Student: The target is a phage ABA sandwich domain-containing protein from Aneurinibacillus migulanus: MKAGRELDIVVAEKVMGWVVDGDIIENADFDEQGRCTFPSGDYLMNKETREPLPNYSTNIADAWEVVEQLNDTESYLDIKIQSCIDGWFVDYCNERTVAETAPHAICLAALKAVGWEGEGK

The starting design is a 74-residue minibinder: MKINFELVNDGYRVRASNLGDDTYRVVIEDMETGEVLSEQIVSKEELRELMVAIFEYMENASDDDDLSFILYLR

This is the structural model for those sequences.
């Protein structure tokens, strides 16, 4: 699965324990006078807390929250993160993932560890 | 959790071992020689700041920049 908000939703639900609410408004909506009535934007959030959905797969500070969650859940498991010329490698739970960016690789590794098998397994 | 972060192009290895009570022992090594270059005890928040700083450096570094600053982040 590609990095982005669809992946972030899956991470939030499967790894971080969220119920995700909201939507993505891709195009601004305008009335006949040209005034903006629905701004473009990302309106995804935790249904219970109303916190905005982090950019787990594209922002490294948000991705590090995923690493911290893994440590909180299974504190005895180790993780290896490797930055190479040809990509980022993450070893976790005896599995290896690779992606072009660190946030993406971290998210895929976390999902694999919880048994998520999506299109990119 | 033990975190083993390898910066292959830069030749550094950062090892963080969870010591409990939201603290970590962070050891930075030269990957080629195995020499310990830095050893620190940091909080969970300091570790997060270190890791984010390294990742941001790697995304934004010019050819003239280096990672030596990670030896003194505390």
């Amino acid at each position: 699965m590609k990095a982005g908000r669809e992946l972030d939703i899956v991470v939030a639900e499967k790894v971080m324990g969220w119920v995700v609410d909201g939507d993505i408004i891709e195009n601004a909506d305008f009335d006949e006078q040209g005034r903006c009535t629905f701004p473009s934007g990302d309106y995804l959030m935790n249904k219970e807390t109303r916190e905005p959905l982090p950019n787990y797969s594209t922002n490294i500070a948000d991705a590090w929250e995923v690493v911290e969650q893994l440590n909180d859940t299974e504190s005895y498991l180790d993780i290896k993160i490797q930055s190479c010329i040809d990509g980022w490698f993450v070893d976790y739970c005896n599995e290896r993932t690779v992606a072009e960016t660190a946030p993406h690789a971290i998210c895929l590794a976390a999902l694999k560890a919880v048994g998520w098998e999506g299109e990119g397994k | 959790m033990k975190i083993n972060f390898e910066l292959v192009n830069d030749g550094y290895r950062v090892r963080a071992s969870n010591l409990g009570d939201d603290t970590y022992r962070v050891v930075i090594e030269d990957m080629e020689t195995g020499e310990v270059l830095s050893e620190q005890i940091v909080s969970k928040e300091e570790l997060r700041e270190l890791m984010v700083a390294i990742f941001e450096y790697m995304e934004n570094a010019s050819d003239d920049d280096d990672l030596s600053f990670i030896l003194y982040l505390r």

Where does it sit?

Tutor: Its N-terminal loop pairs backbone to backbone with the target strand from I79 to S83, and its helix covers target I60, A61, W64 and W88. All structures and outcomes here are computed predictions, untested by experiment. Each mutant is made from, and compared with, the template: the best binder so far.

Student: Take V to F at position 8, V to I at 42 and D to S at 63. Only V8 touches the target, at Q82, S83 and C84. Does this mutant bind less well?

Tutor: No, it is predicted to bind better and becomes the template. The pose shifts: F8 pairs with target I81 and S83 and rests against I81 and Q82, while binder F5 reaches target W64 and V67. Extra hydrophobic burial may help, but no mutation is isolated.

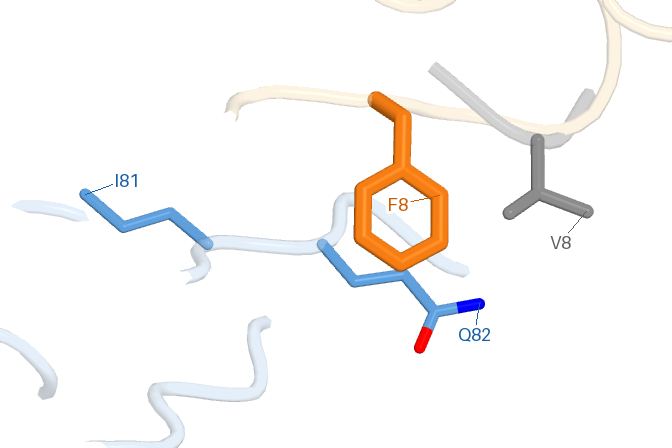
V to F at position 8 beside target I81 and Q82, with the old side chain gray, the new orange and target residues blue. These views use one predicted model apiece and draw its polar contacts as dashes; the text goes by what most predictions agree on, which may be fewer bonds.

Student: Is G to R at position 20, which has no target contact, predicted to bind more strongly?

Tutor: No, far more weakly. R20 makes no contact either, but the pose shifts and binder F5 leaves target W64 and V67. The fold may need glycine's flexibility.

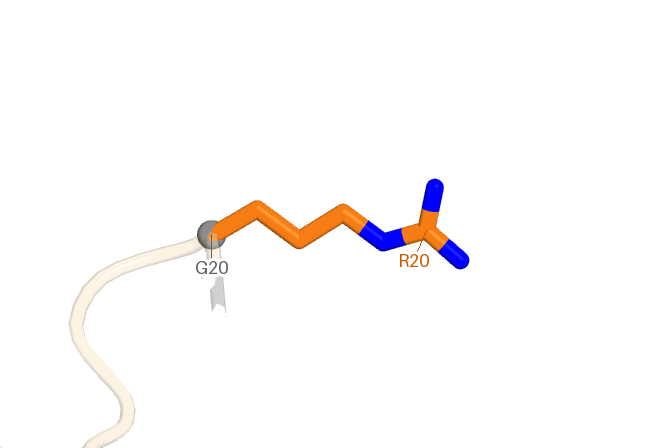
G to R at position 20, with no target residue near enough to draw.

Student: Next come I to P at position 3, L to I at 7 and G to D at 11. I3 grazes target D78, L7 meets I81, and G11 is free. Is binding tightened or loosened?

Tutor: Loosened, by the look of the prediction. Those contacts persist, but binder K2 loses target Y76 and binder V52 loses target I60. The cause is unclear.

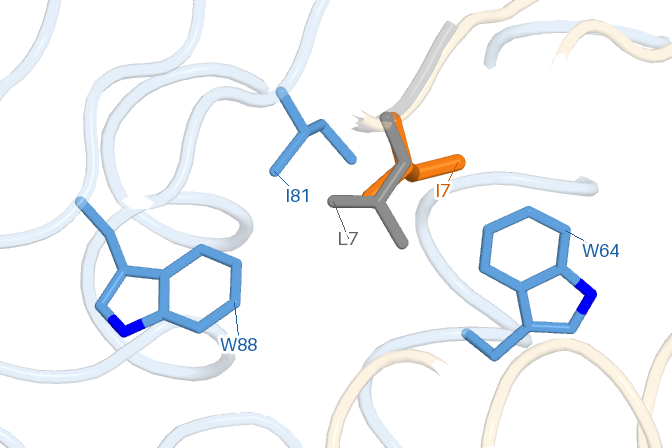
L to I at position 7, with target W64, I81 and W88.

Student: Consider E to N at position 6, F to Y at 8 and M to R at 58. E6 and F8 pair with the target strand, and M58 covers target S83 and W88. Does this bind less well?

Tutor: Yes, far less well in the prediction. N6 slides along the strand, Y8 keeps only a hydrogen bond to S83, and R58 leaves W88. Lost nonpolar packing may be responsible.

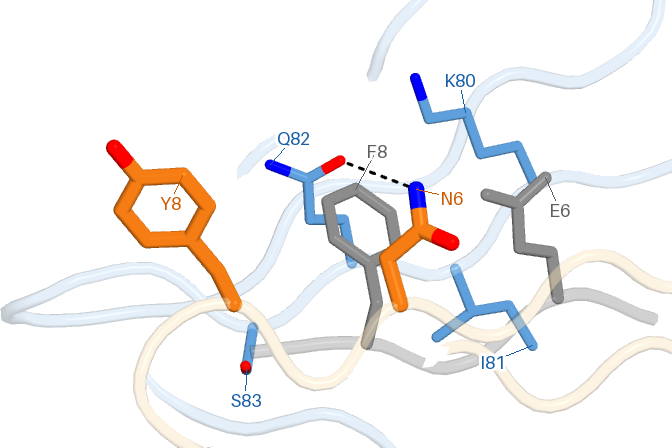
E to N at position 6 and F to Y at 8, with target K80 through S83.

Student: Is L to I at position 7 alone, against target I81, predicted to bind more strongly?

Tutor: No, more weakly. I7 still meets I81, but binder V52 loses target I60. Branching nearer the backbone may fit this loop less comfortably.

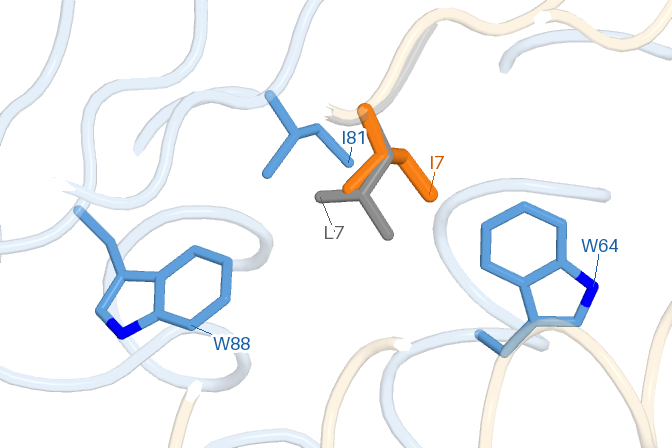
L to I at position 7, near target W64, I81 and W88.

Student: Now K to R at position 44, V to I at 52 and S to G at 62. K44 meets target E68 and D72, V52 meets I60 and A61, and S62 touches nothing. Tightened or loosened?

Tutor: Neither, by prediction, so the template stays. R44 forms salt bridges with both acids, while I52 loses I60. These effects may cancel.

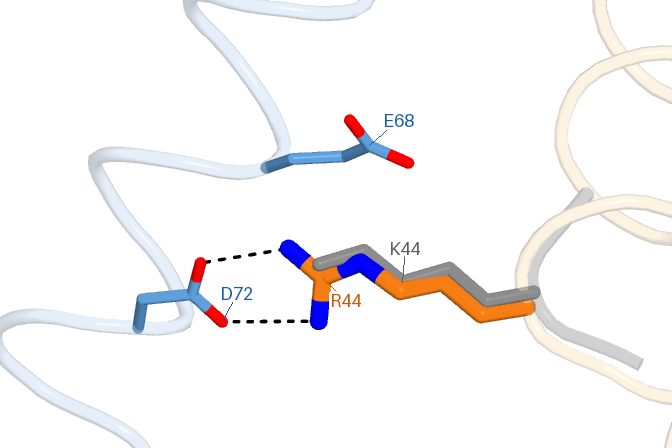
K to R at position 44, with target E68 and D72.

Student: Does N to D at position 9, which lies against target S83, bind less well?

Tutor: No, it is predicted to bind better and becomes the template. D9 has no lasting contact, and the binder's C-terminal strand replaces its N-terminal loop: F69, L71 and Y72's neighbor L73 pair with target S83, I81 and I79, respectively. The new charge may disfavor the old pairing, letting a better one form.

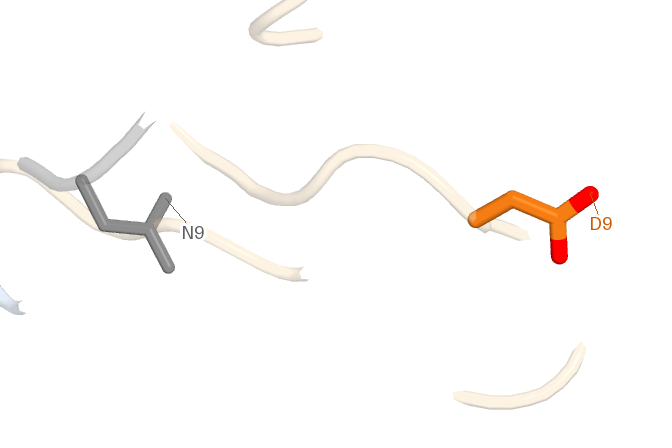
N to D at position 9, with the old binder laid onto the new pose.

Student: Take L to I at position 7, G to R at 20 and F to M at 55. Only F55 now makes contact, with target I60, W64, I81, W88 and A102. Is stronger binding predicted?

Tutor: No, far weaker. M55 loses I81 and A102, and the N-terminal pairing returns. Methionine may fill the pocket less well than a ring, though the other mutations could contribute.

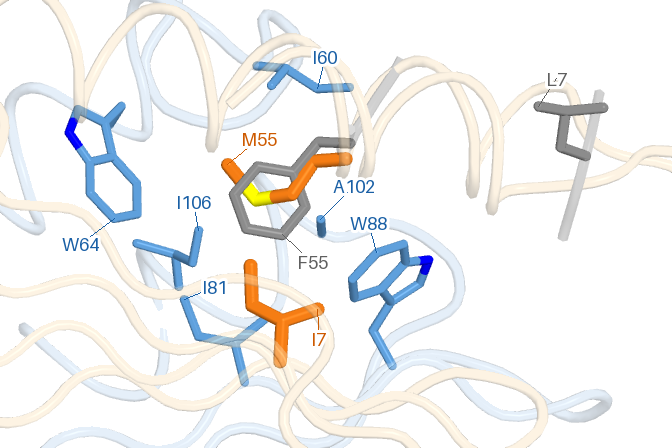
F to M at position 55 and L to I at 7, with target residues including W64, I81 and W88.

Student: What about I to P at position 3, L to I at 7 and M to I at 58? Only M58 touches the target, at W88. Tightened or loosened?

Tutor: Loosened, as modelled. I58 keeps W88, and binder R74 gains a salt bridge to target D78, so the contacts don't explain it.

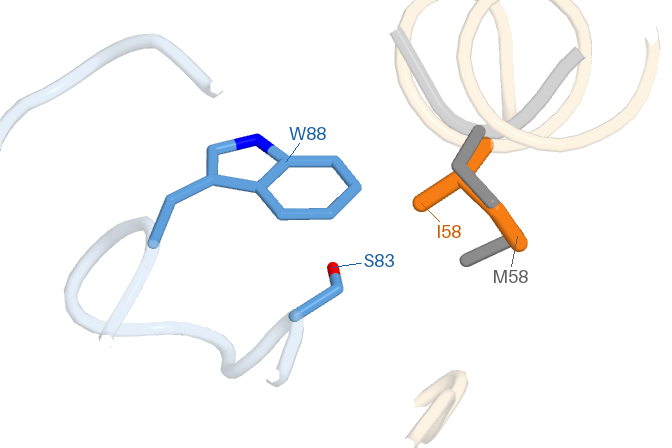
M to I at position 58, with target S83 and W88.

Student: Does F to V at position 5, with L to I at 7 and G to R at 20, bind less well? None currently touches the target.

Tutor: Yes, it is predicted to. V5 reaches target I81 and I7 brushes S83, while binder F69 loses its pairing. The two ends may compete for one strand.

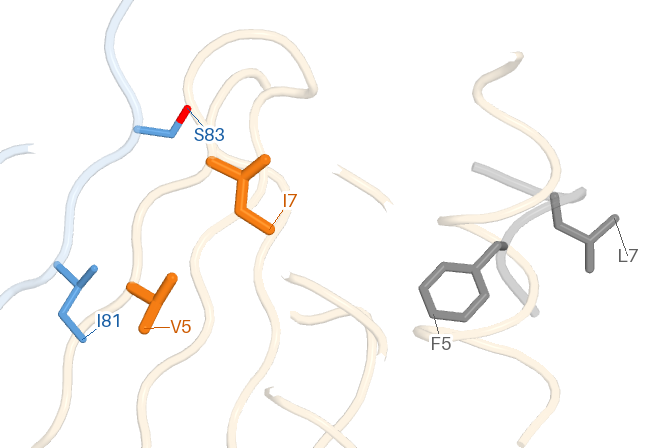
F to V at position 5 and L to I at 7, with target I81 and S83.

Student: Next are F to Y at position 69, L to V at 73 and R to Y at 74. F69 meets target S83 and W88, L73 meets N71 and I79, and R74 skims the area around D78. Is stronger binding predicted?

Tutor: No, far weaker. All three positions lose contact, and binder L71 unpairs from target I81. Together the mutations seem to dislodge the strand.

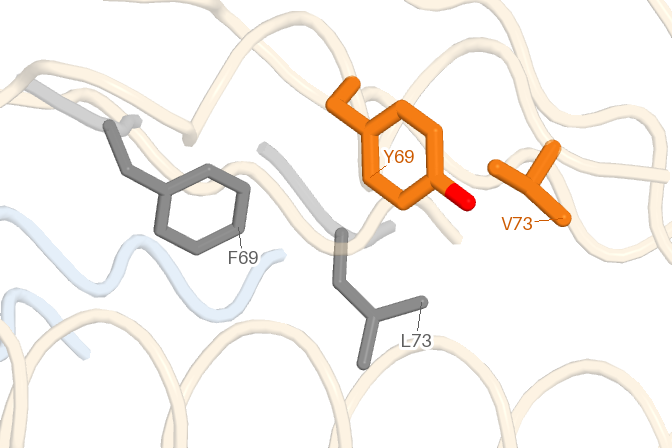
L to V at position 73 and F to Y at 69, with the old binder overlaid.

Student: With Y to N at position 72, which leans on target K80, is binding tightened or loosened?

Tutor: Greatly loosened in the prediction. N72 loses contact and the N-terminal pairing returns. Asparagine suits strands poorly and offers little surface to lysine's carbon chain, which may explain it.

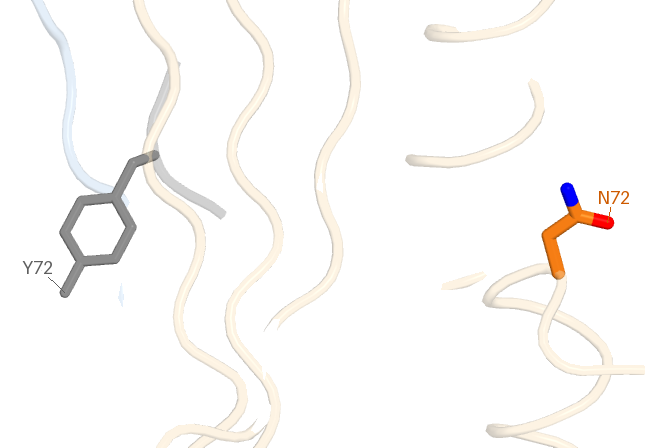
Y to N at position 72, with the old binder overlaid.

Student: Does G to R at position 20, still without target contact, bind less well on this template?

Tutor: Yes, by prediction. R20 touches nothing, but binder N18 loses target N71, and binder K44 loses target E68 and D72. The effect again looks indirect.

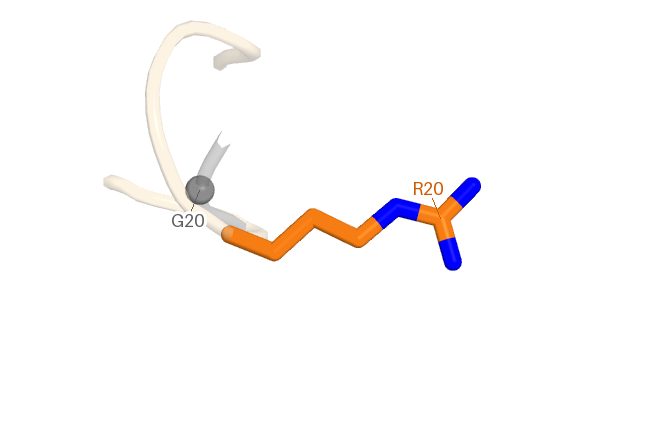
G to R at position 20, with the old binder overlaid.

Student: Is Y to I at position 72, against target K80, predicted to bind more strongly?

Tutor: No, it appears comparable, and the template stays. I72 only grazes target D78, I79 and K80, so its preference for strands may compensate.

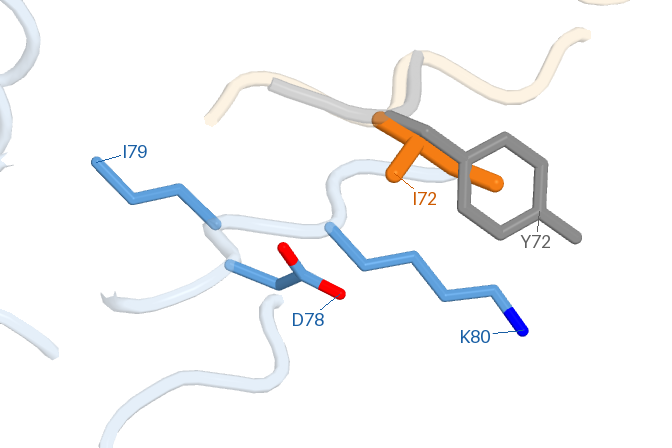
Y to I at position 72, with target D78, I79 and K80.

Student: And Y to H at position 72, at that same K80 contact: tightened or loosened?

Tutor: Greatly loosened, as modelled. H72 just brushes target I79, and binder F69 loses a hydrogen bond to target S83. A ring alone seems insufficient; hydrophobicity and strand preference probably matter.

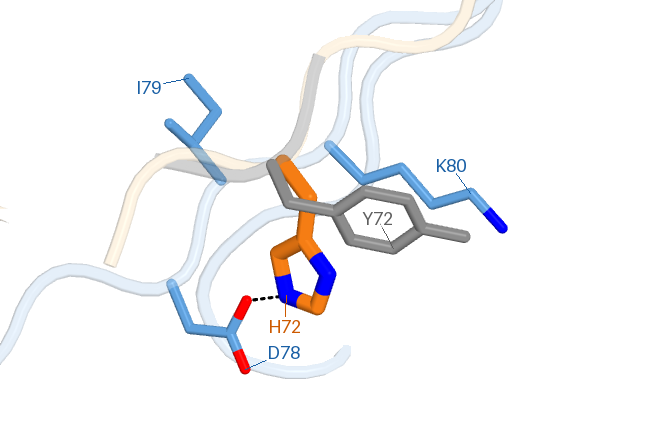
Y to H at position 72, with target D78, I79 and K80.

Student: Does R to Y at position 74 bind less well? R74 lightly touches target N71, S75, L77 and D78.

Tutor: Yes, that is the prediction. Y74 settles against D78, but that acid may prefer a positive neighbor.

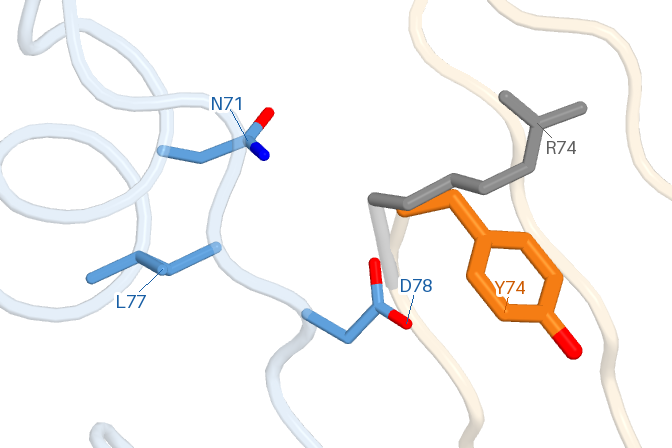
R to Y at position 74, with target N71, L77 and D78.

Student: Take D to N at position 9, V to I at 52 and L to F at 73. D9 is free, V52 meets target I60 and A61, and L73 meets N71 and I79. Is stronger binding predicted?

Tutor: No, weaker. N9 regains target S83, I52 loses I60 and F73 loses contact. The N-terminal pairing returns, perhaps through the reversal at 9, the bulk at 73, or both.

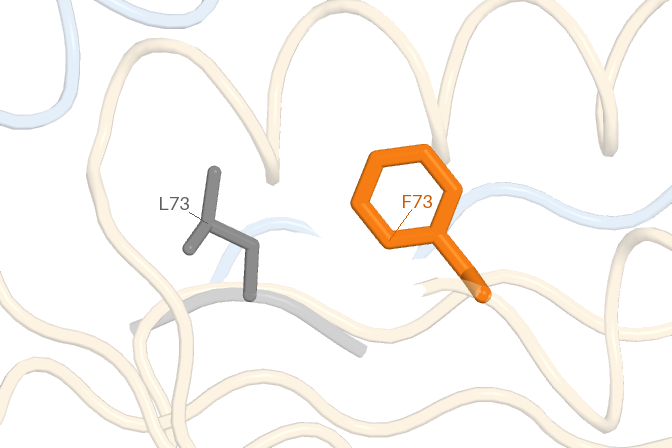
L to F at position 73, with the old binder overlaid.

Student: Which design is best overall?

Tutor: The one carrying F8, I42, S63 and D9, predicted to bind far better than the start, with a confidently modelled interface: MKINFELFDDGYRVRASNLGDDTYRVVIEDMETGEVLSEQIISKEELRELMVAIFEYMENASSDDDLSFILYLR

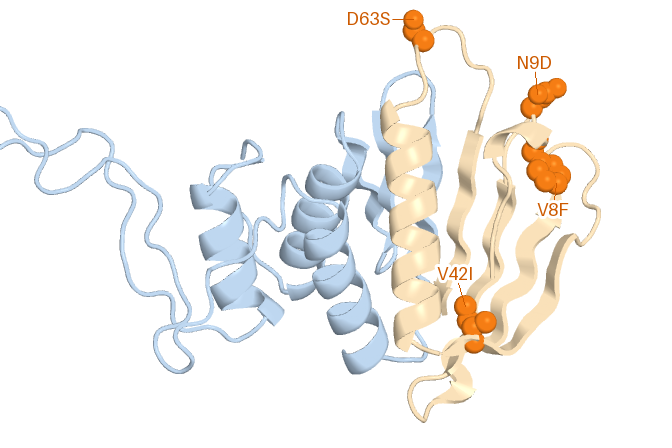
The final complex, target pale blue and binder pale orange, with side chains changed from the start as orange spheres.

Student: What does this target want from a binder?

Tutor: The predictions favor a largely hydrophobic strand, binder F69 to L73, paired along target I79 to S83, with tyrosine or isoleucine at 72 and arginine at 74. On the binder's helix, they favor aromatic F55 in the hydrophobic pocket, nonpolar L47, M51, V52 and M58 around it, and a positive residue at 44 facing target E68 and D72. Away from the interface, they favor aspartate at binder position 9 and glycine at 20. They disfavor arginine at 20, asparagine or histidine at 72, tyrosine at 74, and combinations that hand the target strand back to the N-terminal loop.